The nanobody in these designs covers a patch of an acylphosphatase from Bacteroidota, where one face of a helix runs beside strands of a sheet. The patch mixes aromatic and aliphatic side chains with polar ones and exposed backbone. Every structure and every change in binding described here is computed by a model, and none is measured.

Target sequence: MLRHYNITVKGRVQGVAFRFNAQAEASKLDLTGYVKNLADGDVYIEAEGDEEKINKFINWCYVGPRLAQVQEVIAEESETKGFQTFELKR

Starting nanobody: EVQLVESGGGLVQTGDSLRLSCAASGSISNVHVMAWFRQAPGKQRELVARVLPGDILQYADFAKVRFTISRDTAKQTVYLQMSSLRPEDTAVYYCAVRVNLRRYWGQGTQVTVSS

Predicted complex (target, then binder):
């Protein structure tokens, strides 16, 4: 069943290649959506796909790439938007 | 519904140890993340430690040496062993769990460390 989640990753998560690695991880999990940096220092993600795959992606977000220091991952379900790819946004 | 019950807090002296427990009950078939947070008076709540799937452990920098997180999967209980306690560890300690895609919080247990 296609699900959509808005995910906020808090911590020392910018400048550590988080977005690049998140795109790679989401692609491996067949998720669509995007990842971007927010002005407040958070990383923001919208992810669509299978609920089990979204769970695995969120679990990865708690770890992130090696230099990341993830404080919190907040996930909220929202309406699907029909993303076709998983985009790395600036 | 998921319910969390923390226990093990109390008043102790500098240098003492405490073990906090948090038992999860209710609809808990898929517990993915179990964690401890703390909030001191006038401060923001901060991560202490968490257990991820595959028993991957993460600690805040202040906790890495003195605190140990563990879980008992059969009891769906997460523990925080705190050693060499200091006055700055005084806070309300909160248990948090993620079941599927929802996060649940306990009501907190007070830890007070006197000089």
């Amino acid at each position: 069943m296609l699900r959509h989640y808005n995910i906020t990753v808090k911590g020392r998560v910018q400048g550590v290649a988080f977005r690049f690695n998140a795109q790679a991880e989401a692609s491996k999990l067949d998720l669509t959506g995007y990842v971007k940096n927010l002005a407040d220092g958070d990383v923001y993600i919208e992810a669509e796909g299978d609920e089990e795959k979204i769970n695995k992606f969120i679990n990865w977000c708690y770890v992130g790439p090696r230099l990341a220091q993830v404080q919190e991952v907040i996930a909220e379900e929202s309406e699907t938007k029909g993303f076709q790819t998983f985009e790395l946004k600036r | 519904e998921v319910q969390l019950v923390e226990s093990g807090g109390g008043l102790v002296q500098t240098g003492d140890s405490l073990r906090l427990s948090c038992a999860a009950s209710g609809s808990i078939s898929n517990v993915h993340v179990m964690a401890w947070f703390r909030q001191a008076p006038g401060k923001q709540r901060e991560l202490v430690a968490r257990v991820l799937p595959g028993d991957i452990l993460q600690y805040a920098d202040f906790a890495k040496v003195r605190f140990t997180i563990s879980r008992d999967t059969a009891k769906q209980t997460v523990y925080l062993q705190m050693s060499s306690l200091r006055p700055e560890d005084t806070a309300v300690y909160y248990c948090a769990v993620r079941v599927n895609l929802r996060r649940y919080w306990g009501q907190g247990t007070q830890v007070t460390v006197s000089s």

Residues are numbered sequentially along each chain, without an antibody numbering scheme. The starting design is the current lead until another displaces it.

## Position 56

The binder's Ile56, in CDR2, has no steady contact with the target, so what does the replacement I56L do? Predicted affinity is higher, and this design becomes the current lead. Leu56 just grazes the target's Val63. Its different branching may suit the rim of the interface, though so faint a contact explains little.

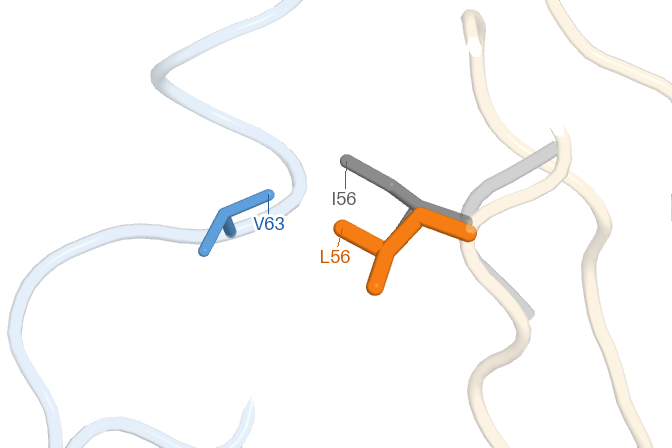
I56L beside the target's Val63, with the old side chain gray, the new one orange and target residues blue. Each close-up shows one of several predicted models, with close polar atoms joined by dashes; a bond that most other predictions lack is treated as absent in the text.

## Positions 28, 31 and 98

The binder's Ile28 and Val31, in CDR1, make no lasting target contact, while Arg98 in CDR3 hydrogen-bonds to the target's Asn55 and Asn59 and rests against Ile58 and Tyr62. How do I28L, V31D and R98K fare together? Predicted affinity is lower, so the current lead stays. Lys98 keeps the arginine's partners and neither CDR1 residue gains any, which leaves the decline unexplained.

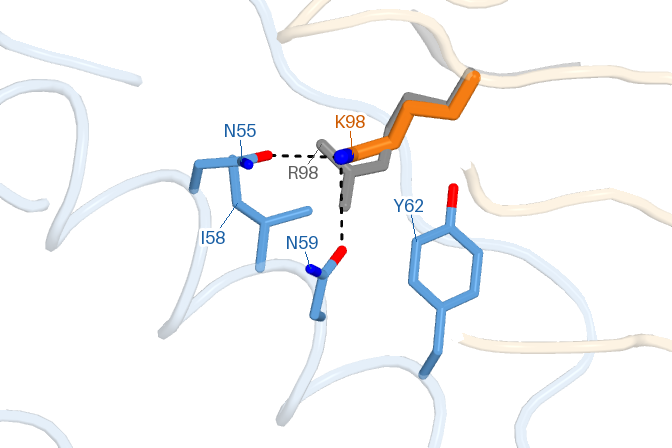
R98K with the target's Asn55, Ile58, Asn59 and Tyr62.

## Position 98

What about R98K alone, at the residue that reaches the target's Asn55, Ile58, Asn59 and Tyr62? Predicted affinity is much lower, and the model cannot place the binder with confidence. Lysine keeps the charge but lacks arginine's broad hydrogen-bonding head. That may matter here, yet the previous design holds the same contacts with lysine, so context seems to count.

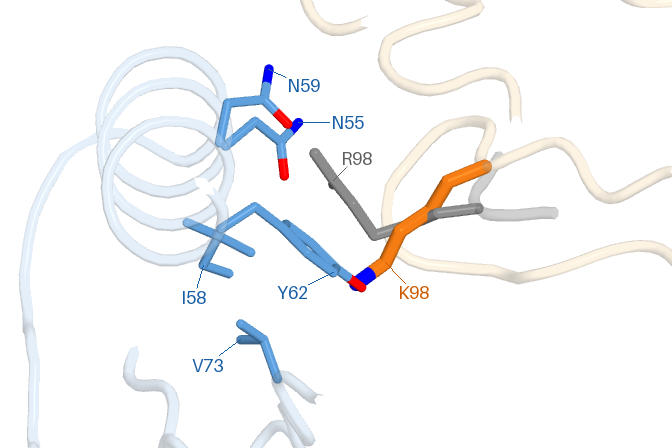
R98K among the target's Asn55, Ile58, Asn59, Tyr62 and Val73.

## Positions 31, 33 and 98

The binder's Val31 makes no steady contact, Val33 in CDR1 leans on the target's Tyr62, and Arg98 lies along the helix. What follows from V31D, V33I and R98K? Predicted affinity is higher, and all three enter the current lead. Ile33 reaches the target's Asn59 as well as Tyr62, Lys98 retains the arginine's contacts, and the binder's Leu56 settles against the target's Val63. Isoleucine's extra carbon may fill space beside the helix, but no design isolates its contribution.

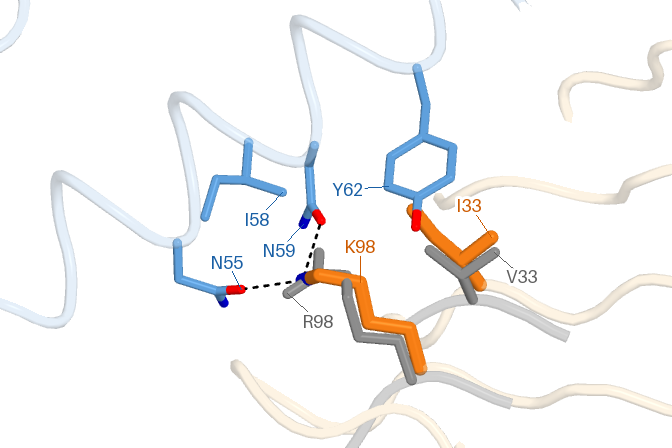
R98K and V33I against the target's Asn55, Ile58, Asn59 and Tyr62.

## Position 28

Does I28L matter by itself, when the binder's Ile28 has no steady partner on the target? It gives higher predicted affinity and joins the current lead. Leu28 has no partner either, so the contacts offer no reason; an effect on the shape of CDR1 is one possibility.

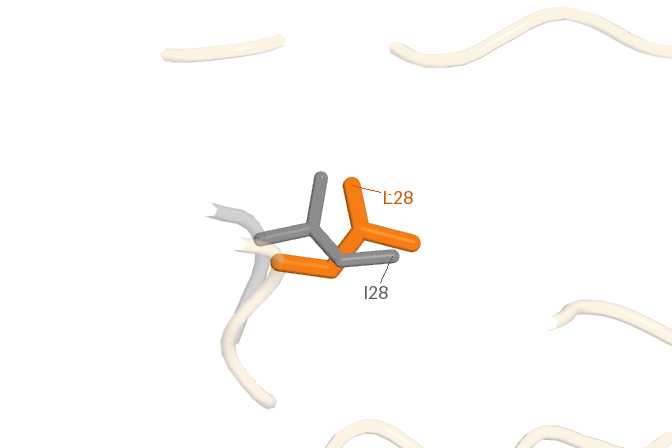
I28L, with no target residue near enough to be drawn.

## Positions 100 and 103

In CDR3, Asn100 brushes the target's Asn55, while Arg103 lies against the target's Glu72 and forms a salt bridge with it. What happens with N100R and R103Q? The pair yields higher predicted affinity, and this design takes over as the current lead. Arg100 lightly touches the target's Glu51 and Asn55, Gln103 hydrogen-bonds to its Tyr62, and the binder's framework residue Phe37 now meets Glu72. A positive charge near acidic Glu51 may help, though the two replacements cannot be credited separately.

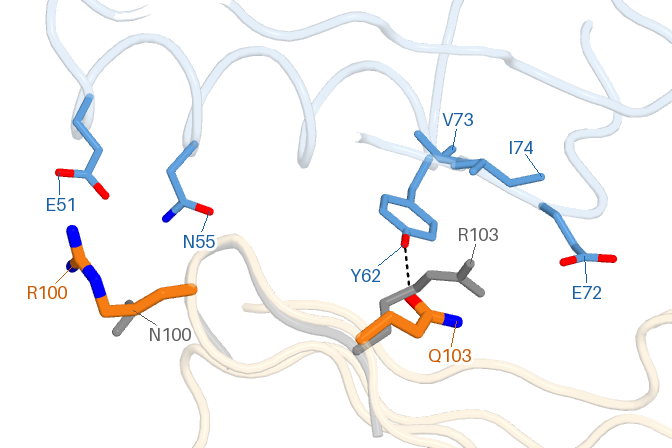
R103Q and N100R with the target's Glu51, Asn55, Tyr62, Glu72, Val73 and Ile74.

## Position 103

The binder's Gln103 hydrogen-bonds to the target's Tyr62, so what does Q103L change? Predicted affinity is about the same, and the current lead keeps its glutamine. Leucine cannot make that bond and only skims Tyr62, which suggests that the bond adds little.

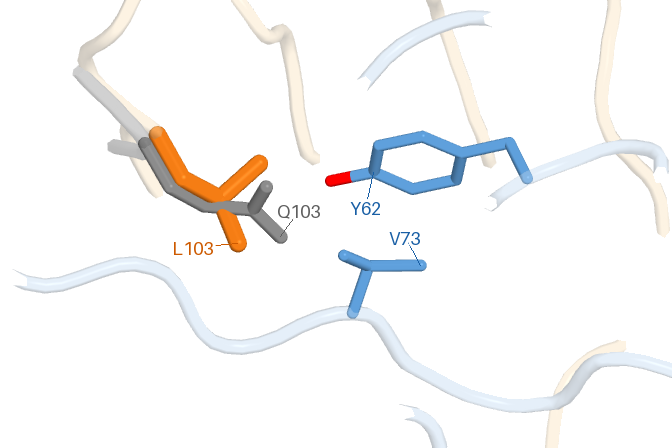
Q103L near the target's Tyr62 and Val73.

## Positions 50, 98 and 101

Arg50 in CDR2 rests on the target's Tyr62 and hydrogen-bonds to the backbone of Val70 and Gln71. The binder's Lys98 bonds to the target's Asn55 and Asn59, and Leu101 in CDR3 nestles among the target's Tyr5, Glu51, Ile54 and Asn55. How do R50T, K98N and L101Q fare? Predicted affinity is far lower, with no reliable binding arrangement. Shortening two long side chains while making the leucine polar may weaken several anchors at once.

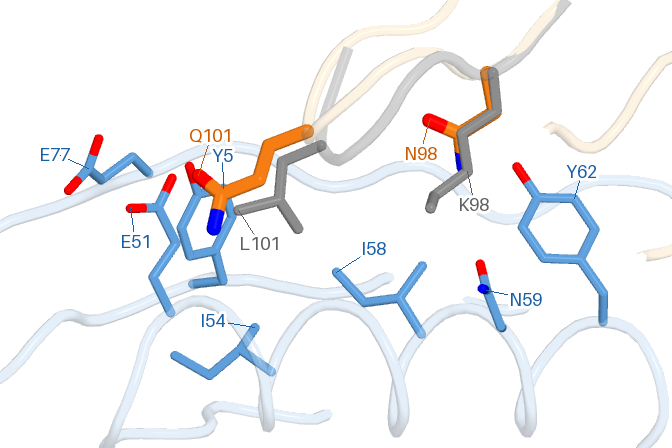
L101Q and K98N, laid onto the earlier design's pose, with the target's Tyr5, Glu51, Ile54, Ile58, Asn59, Tyr62 and Glu77.

## Positions 50, 56 and 101

The binder's Arg50 holds the target's strand backbone, Leu56 grazes its Val63, and Leu101 sits between its Tyr5 and the helix. What comes of R50H, L56S and L101Y? This design has much lower predicted affinity, and its placement is uncertain. Histidine has less reach than arginine and tyrosine is bulkier than leucine, but the combination cannot show which replacement is responsible.

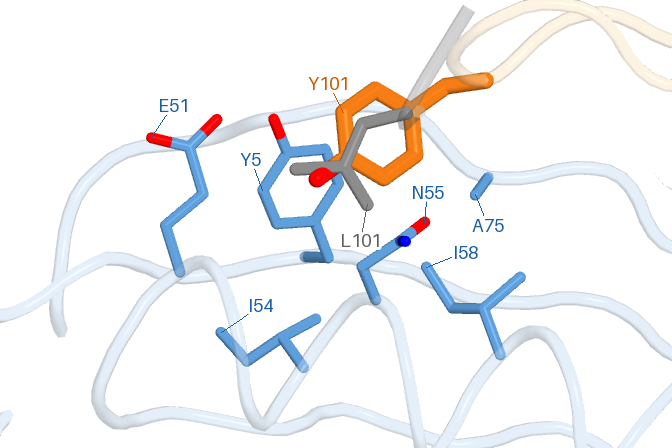
L101Y with the target's Tyr5, Glu51, Ile54, Asn55, Ile58 and Ala75.

## Position 52

The binder's Leu52, in CDR2, lies against the target's Tyr62; what does an aromatic ring, L52F, do there? Predicted affinity ends up far lower. Phe52 touches both Tyr62 and Val63, and the binder gains contacts from Phe37 to the target's Gln71 and from Arg100 to its Glu52, the latter a salt bridge. However, the binder's Gln58 loses its hydrogen bond to the Tyr62 backbone. The ring may nudge the binder into a poorer fit despite the added contacts.

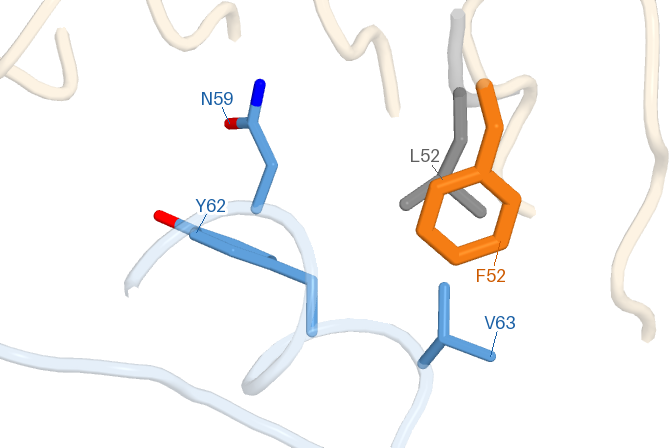
L52F beside the target's Asn59, Tyr62 and Val63.

## Position 33

What is the effect of I33M, where the binder's Ile33 presses against the target's Asn59 and Tyr62? The result is a much lower predicted affinity. Met33 keeps both partners, and the binder's Arg100 gains a salt bridge to the target's Glu52. But Lys98 loses the target's Ile58, and Leu101 loses its Ile54. The longer, more flexible methionine may shift CDR3 off these hydrophobic residues.

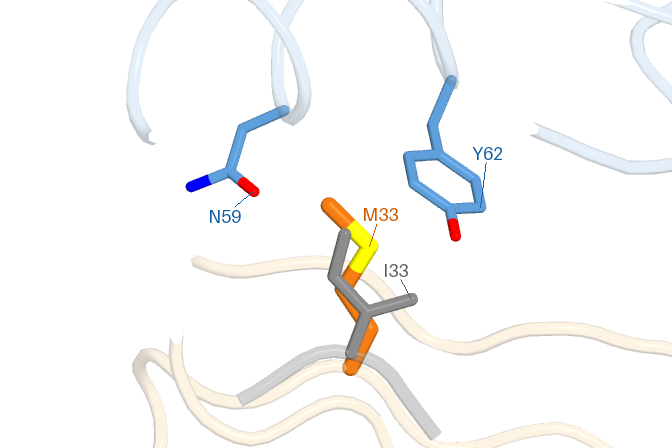
I33M with the target's Asn59 and Tyr62.

## An acid at position 101

The binder's Leu101 is surrounded by the target's Tyr5, Glu51, Ile54 and Asn55, so how does L101E fare? Predicted affinity is far lower, and no dependable complex emerges. A carboxylate would sit in a partly hydrophobic site next to acidic Glu51, probably paying for both lost water and repulsion.

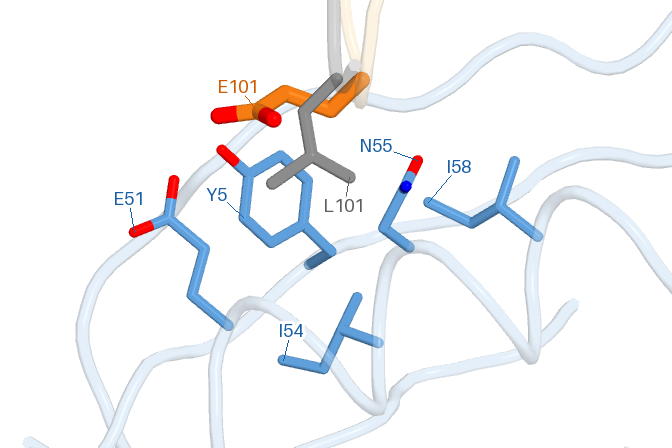
L101E, laid onto the earlier design's pose, among the target's Tyr5, Glu51, Ile54, Asn55 and Ile58.

## A ring at position 101

What does L101Y do alone, in place of the binder's leucine between the target's Tyr5, Glu51, Ile54 and Asn55? It leaves predicted affinity much lower. Tyr101 trades Ile54 for Ile58 and hydrogen-bonds to the Glu51 backbone. Meanwhile the binder's Ile33 loses the target's Asn59, and Lys98 loses its hold on Asn55 and Ile58. The ring seems too large to fit without disturbing its neighbours.

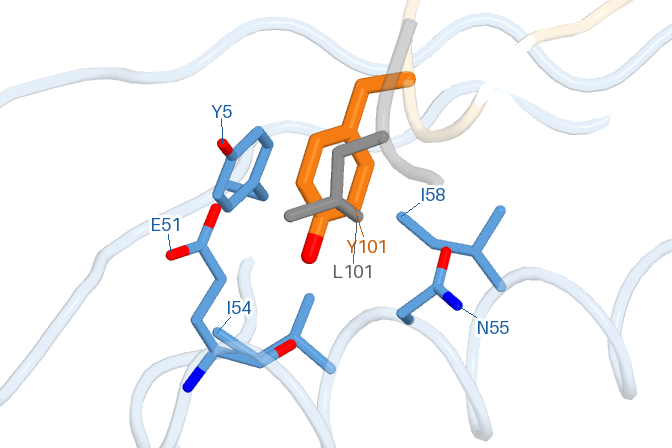
L101Y among the target's Tyr5, Glu51, Ile54, Asn55 and Ile58.

## A base at position 101

The binder's Leu101 touches the target's acidic Glu51 along with Tyr5, Ile54 and Asn55; what does L101R bring? Predicted affinity is far lower, and the model finds no convincing placement. With either charge and a large ring all faring poorly, the site appears to prefer a compact, nonpolar side chain.

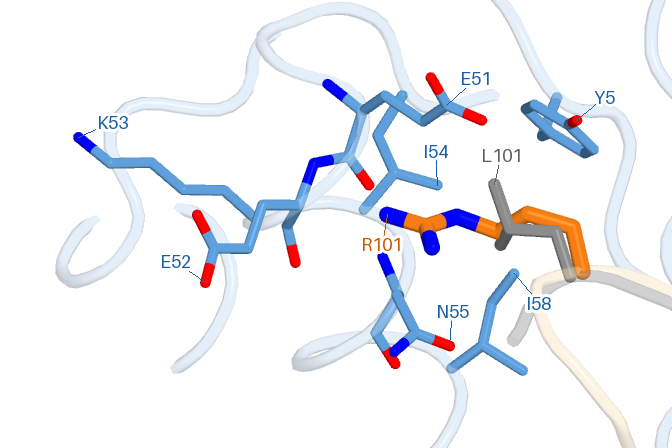
L101R, laid onto the earlier design's pose, with the target's Tyr5, Glu51, Glu52, Lys53, Ile54, Asn55 and Ile58.

## Position 50

The binder's Arg50 lies on the target's Tyr62 and bonds to the backbone of Val70 and Gln71, so what does R50H do alone? The model predicts much lower affinity. His50 keeps Tyr62 but loses the backbone bonds, probably for lack of reach. The binder's Phe37 also parts from the target's Glu72, and Gln58 from the Tyr62 backbone. A new hydrogen bond from the binder's Asp61 to the target's Gln69 evidently does not compensate.

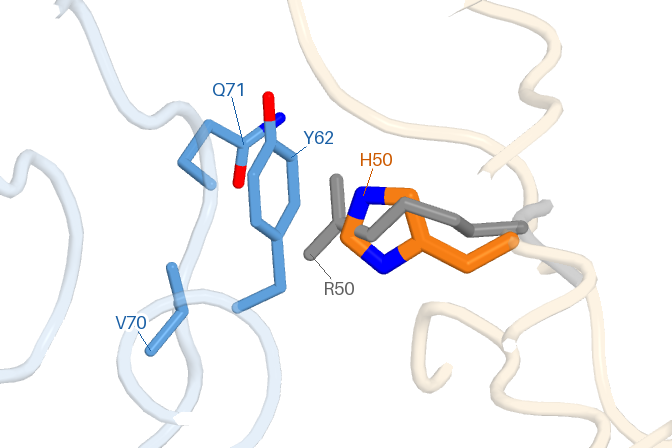
R50H with the target's Tyr62, Val70 and Gln71.

## Position 53

Pro53, in CDR2, only brushes the target's Asn59; what follows from P53N? Predicted affinity is far lower. Asn53 makes no steady contact, but so small a loss hardly explains the result. Proline restricts the backbone and may hold CDR2 in a shape that suits the helix.

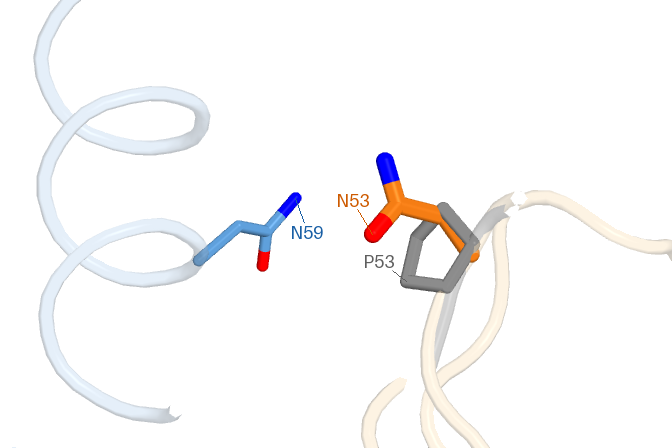
P53N near the target's Asn59.

## Positions 53, 98 and 100

The binder's Pro53 skims the target's Asn59, Lys98 bonds to its Asn55 and Asn59, and Arg100 grazes its Glu51 and Asn55. How do P53L, K98T and R100E fare? Together they give much lower predicted affinity and no trustworthy pose. A looser CDR2, a shorter reach at position 98 and an acid near the target's Glu51 could each contribute.

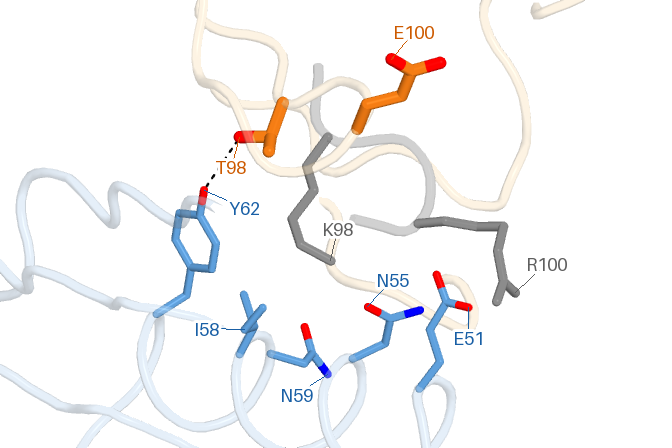
K98T and R100E with the target's Glu51, Asn55, Ile58, Asn59 and Tyr62.

## Positions 52 and 101

The binder's Leu52 rests on the target's Tyr62, and Leu101 on its Tyr5, Glu51, Ile54 and Asn55. What happens with L52Y and L101T? Predicted affinity is far lower, and the binder's position is unresolved. Tyrosine may crowd position 52, as phenylalanine seems to, while small, polar threonine may underfill the other site. Their effects cannot be separated.

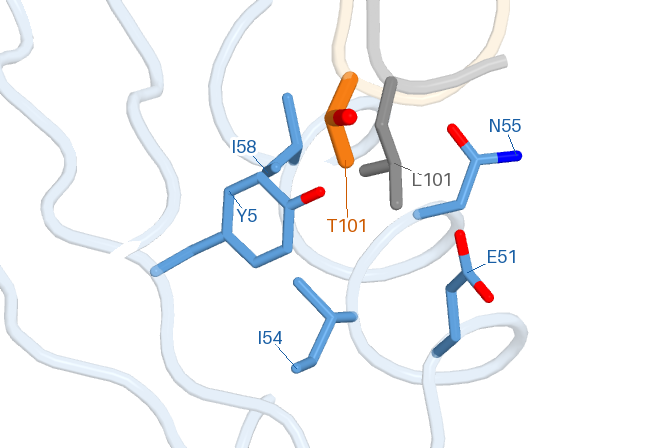
L101T, laid onto the earlier design's pose, among the target's Tyr5, Glu51, Ile54, Asn55 and Ile58.

## Positions 33, 50 and 52

The binder's Ile33, Arg50 and Leu52 all touch the target's Tyr62, with Ile33 also reaching Asn59 and Arg50 the strand backbone. What do I33L, R50V and L52V do? Predicted affinity is lower, so the current lead stands. Leu33 keeps its partners, Val50 loses the backbone bonds and scarcely meets Tyr62, and Val52 moves to the target's Val63. The binder's Lys98 also leaves Tyr62, and Gln58 switches its bond to the Val63 backbone. The binder's framework residues Glu46 and Leu47 make new or altered contacts with the target's Gln71. The binder seems to resettle with a looser grip on Tyr62.

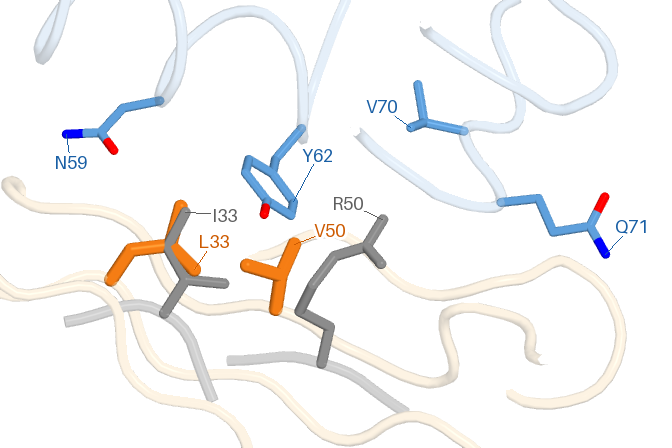
I33L and R50V with the target's Asn59, Tyr62, Val70 and Gln71.

## What this target wants

The best design carries I28L, V31D, V33I, I56L, R98K, N100R and R103Q. Its predicted affinity is much higher than the starting nanobody's, and its interface is modelled with confidence.

Final nanobody: EVQLVESGGGLVQTGDSLRLSCAASGSLSNDHIMAWFRQAPGKQRELVARVLPGDLLQYADFAKVRFTISRDTAKQTVYLQMSSLRPEDTAVYYCAVKVRLRQYWGQGTQVTVSS

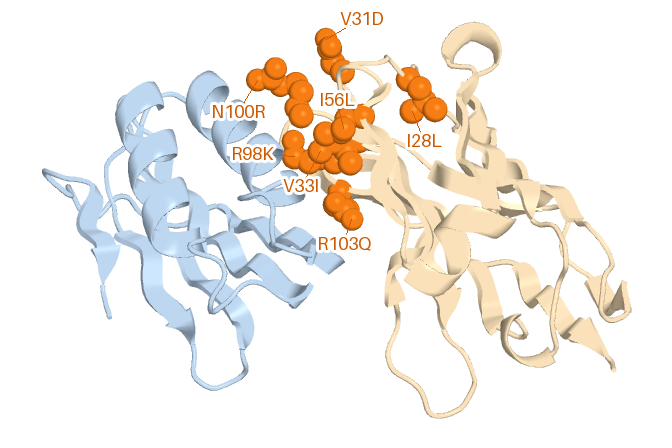
The final complex, with the target pale blue, the binder pale orange and side chains that differ from the start as orange spheres.

The predictions favor a close fit around the target's Tyr62, with the binder supplying a branched aliphatic residue such as Ile33, a medium-sized Leu52, and a long Arg50 that also reaches the backbone of the target's Val70 and Gln71. On that same strand, the binder's Leu47 backbone bonds to Gln71, while its Phe37 and Arg45 meet Glu72, the arginine through a salt bridge.

Along the helix, they favor a long, basic residue at binder position 98 to reach the target's Asn55 and Asn59, with lysine succeeding only in some combinations. They favor leucine at binder position 101, against the target's Tyr5 and Ile54, and proline at 53. Binder position 103 accepts glutamine or leucine about equally.

The predictions disfavor a charge or a large ring at binder position 101, a ring at 52, methionine at 33 and shorter side chains at 50. A new hydrogen bond or salt bridge brings no predicted gain in the designs where it comes with a disturbed fit along the helix.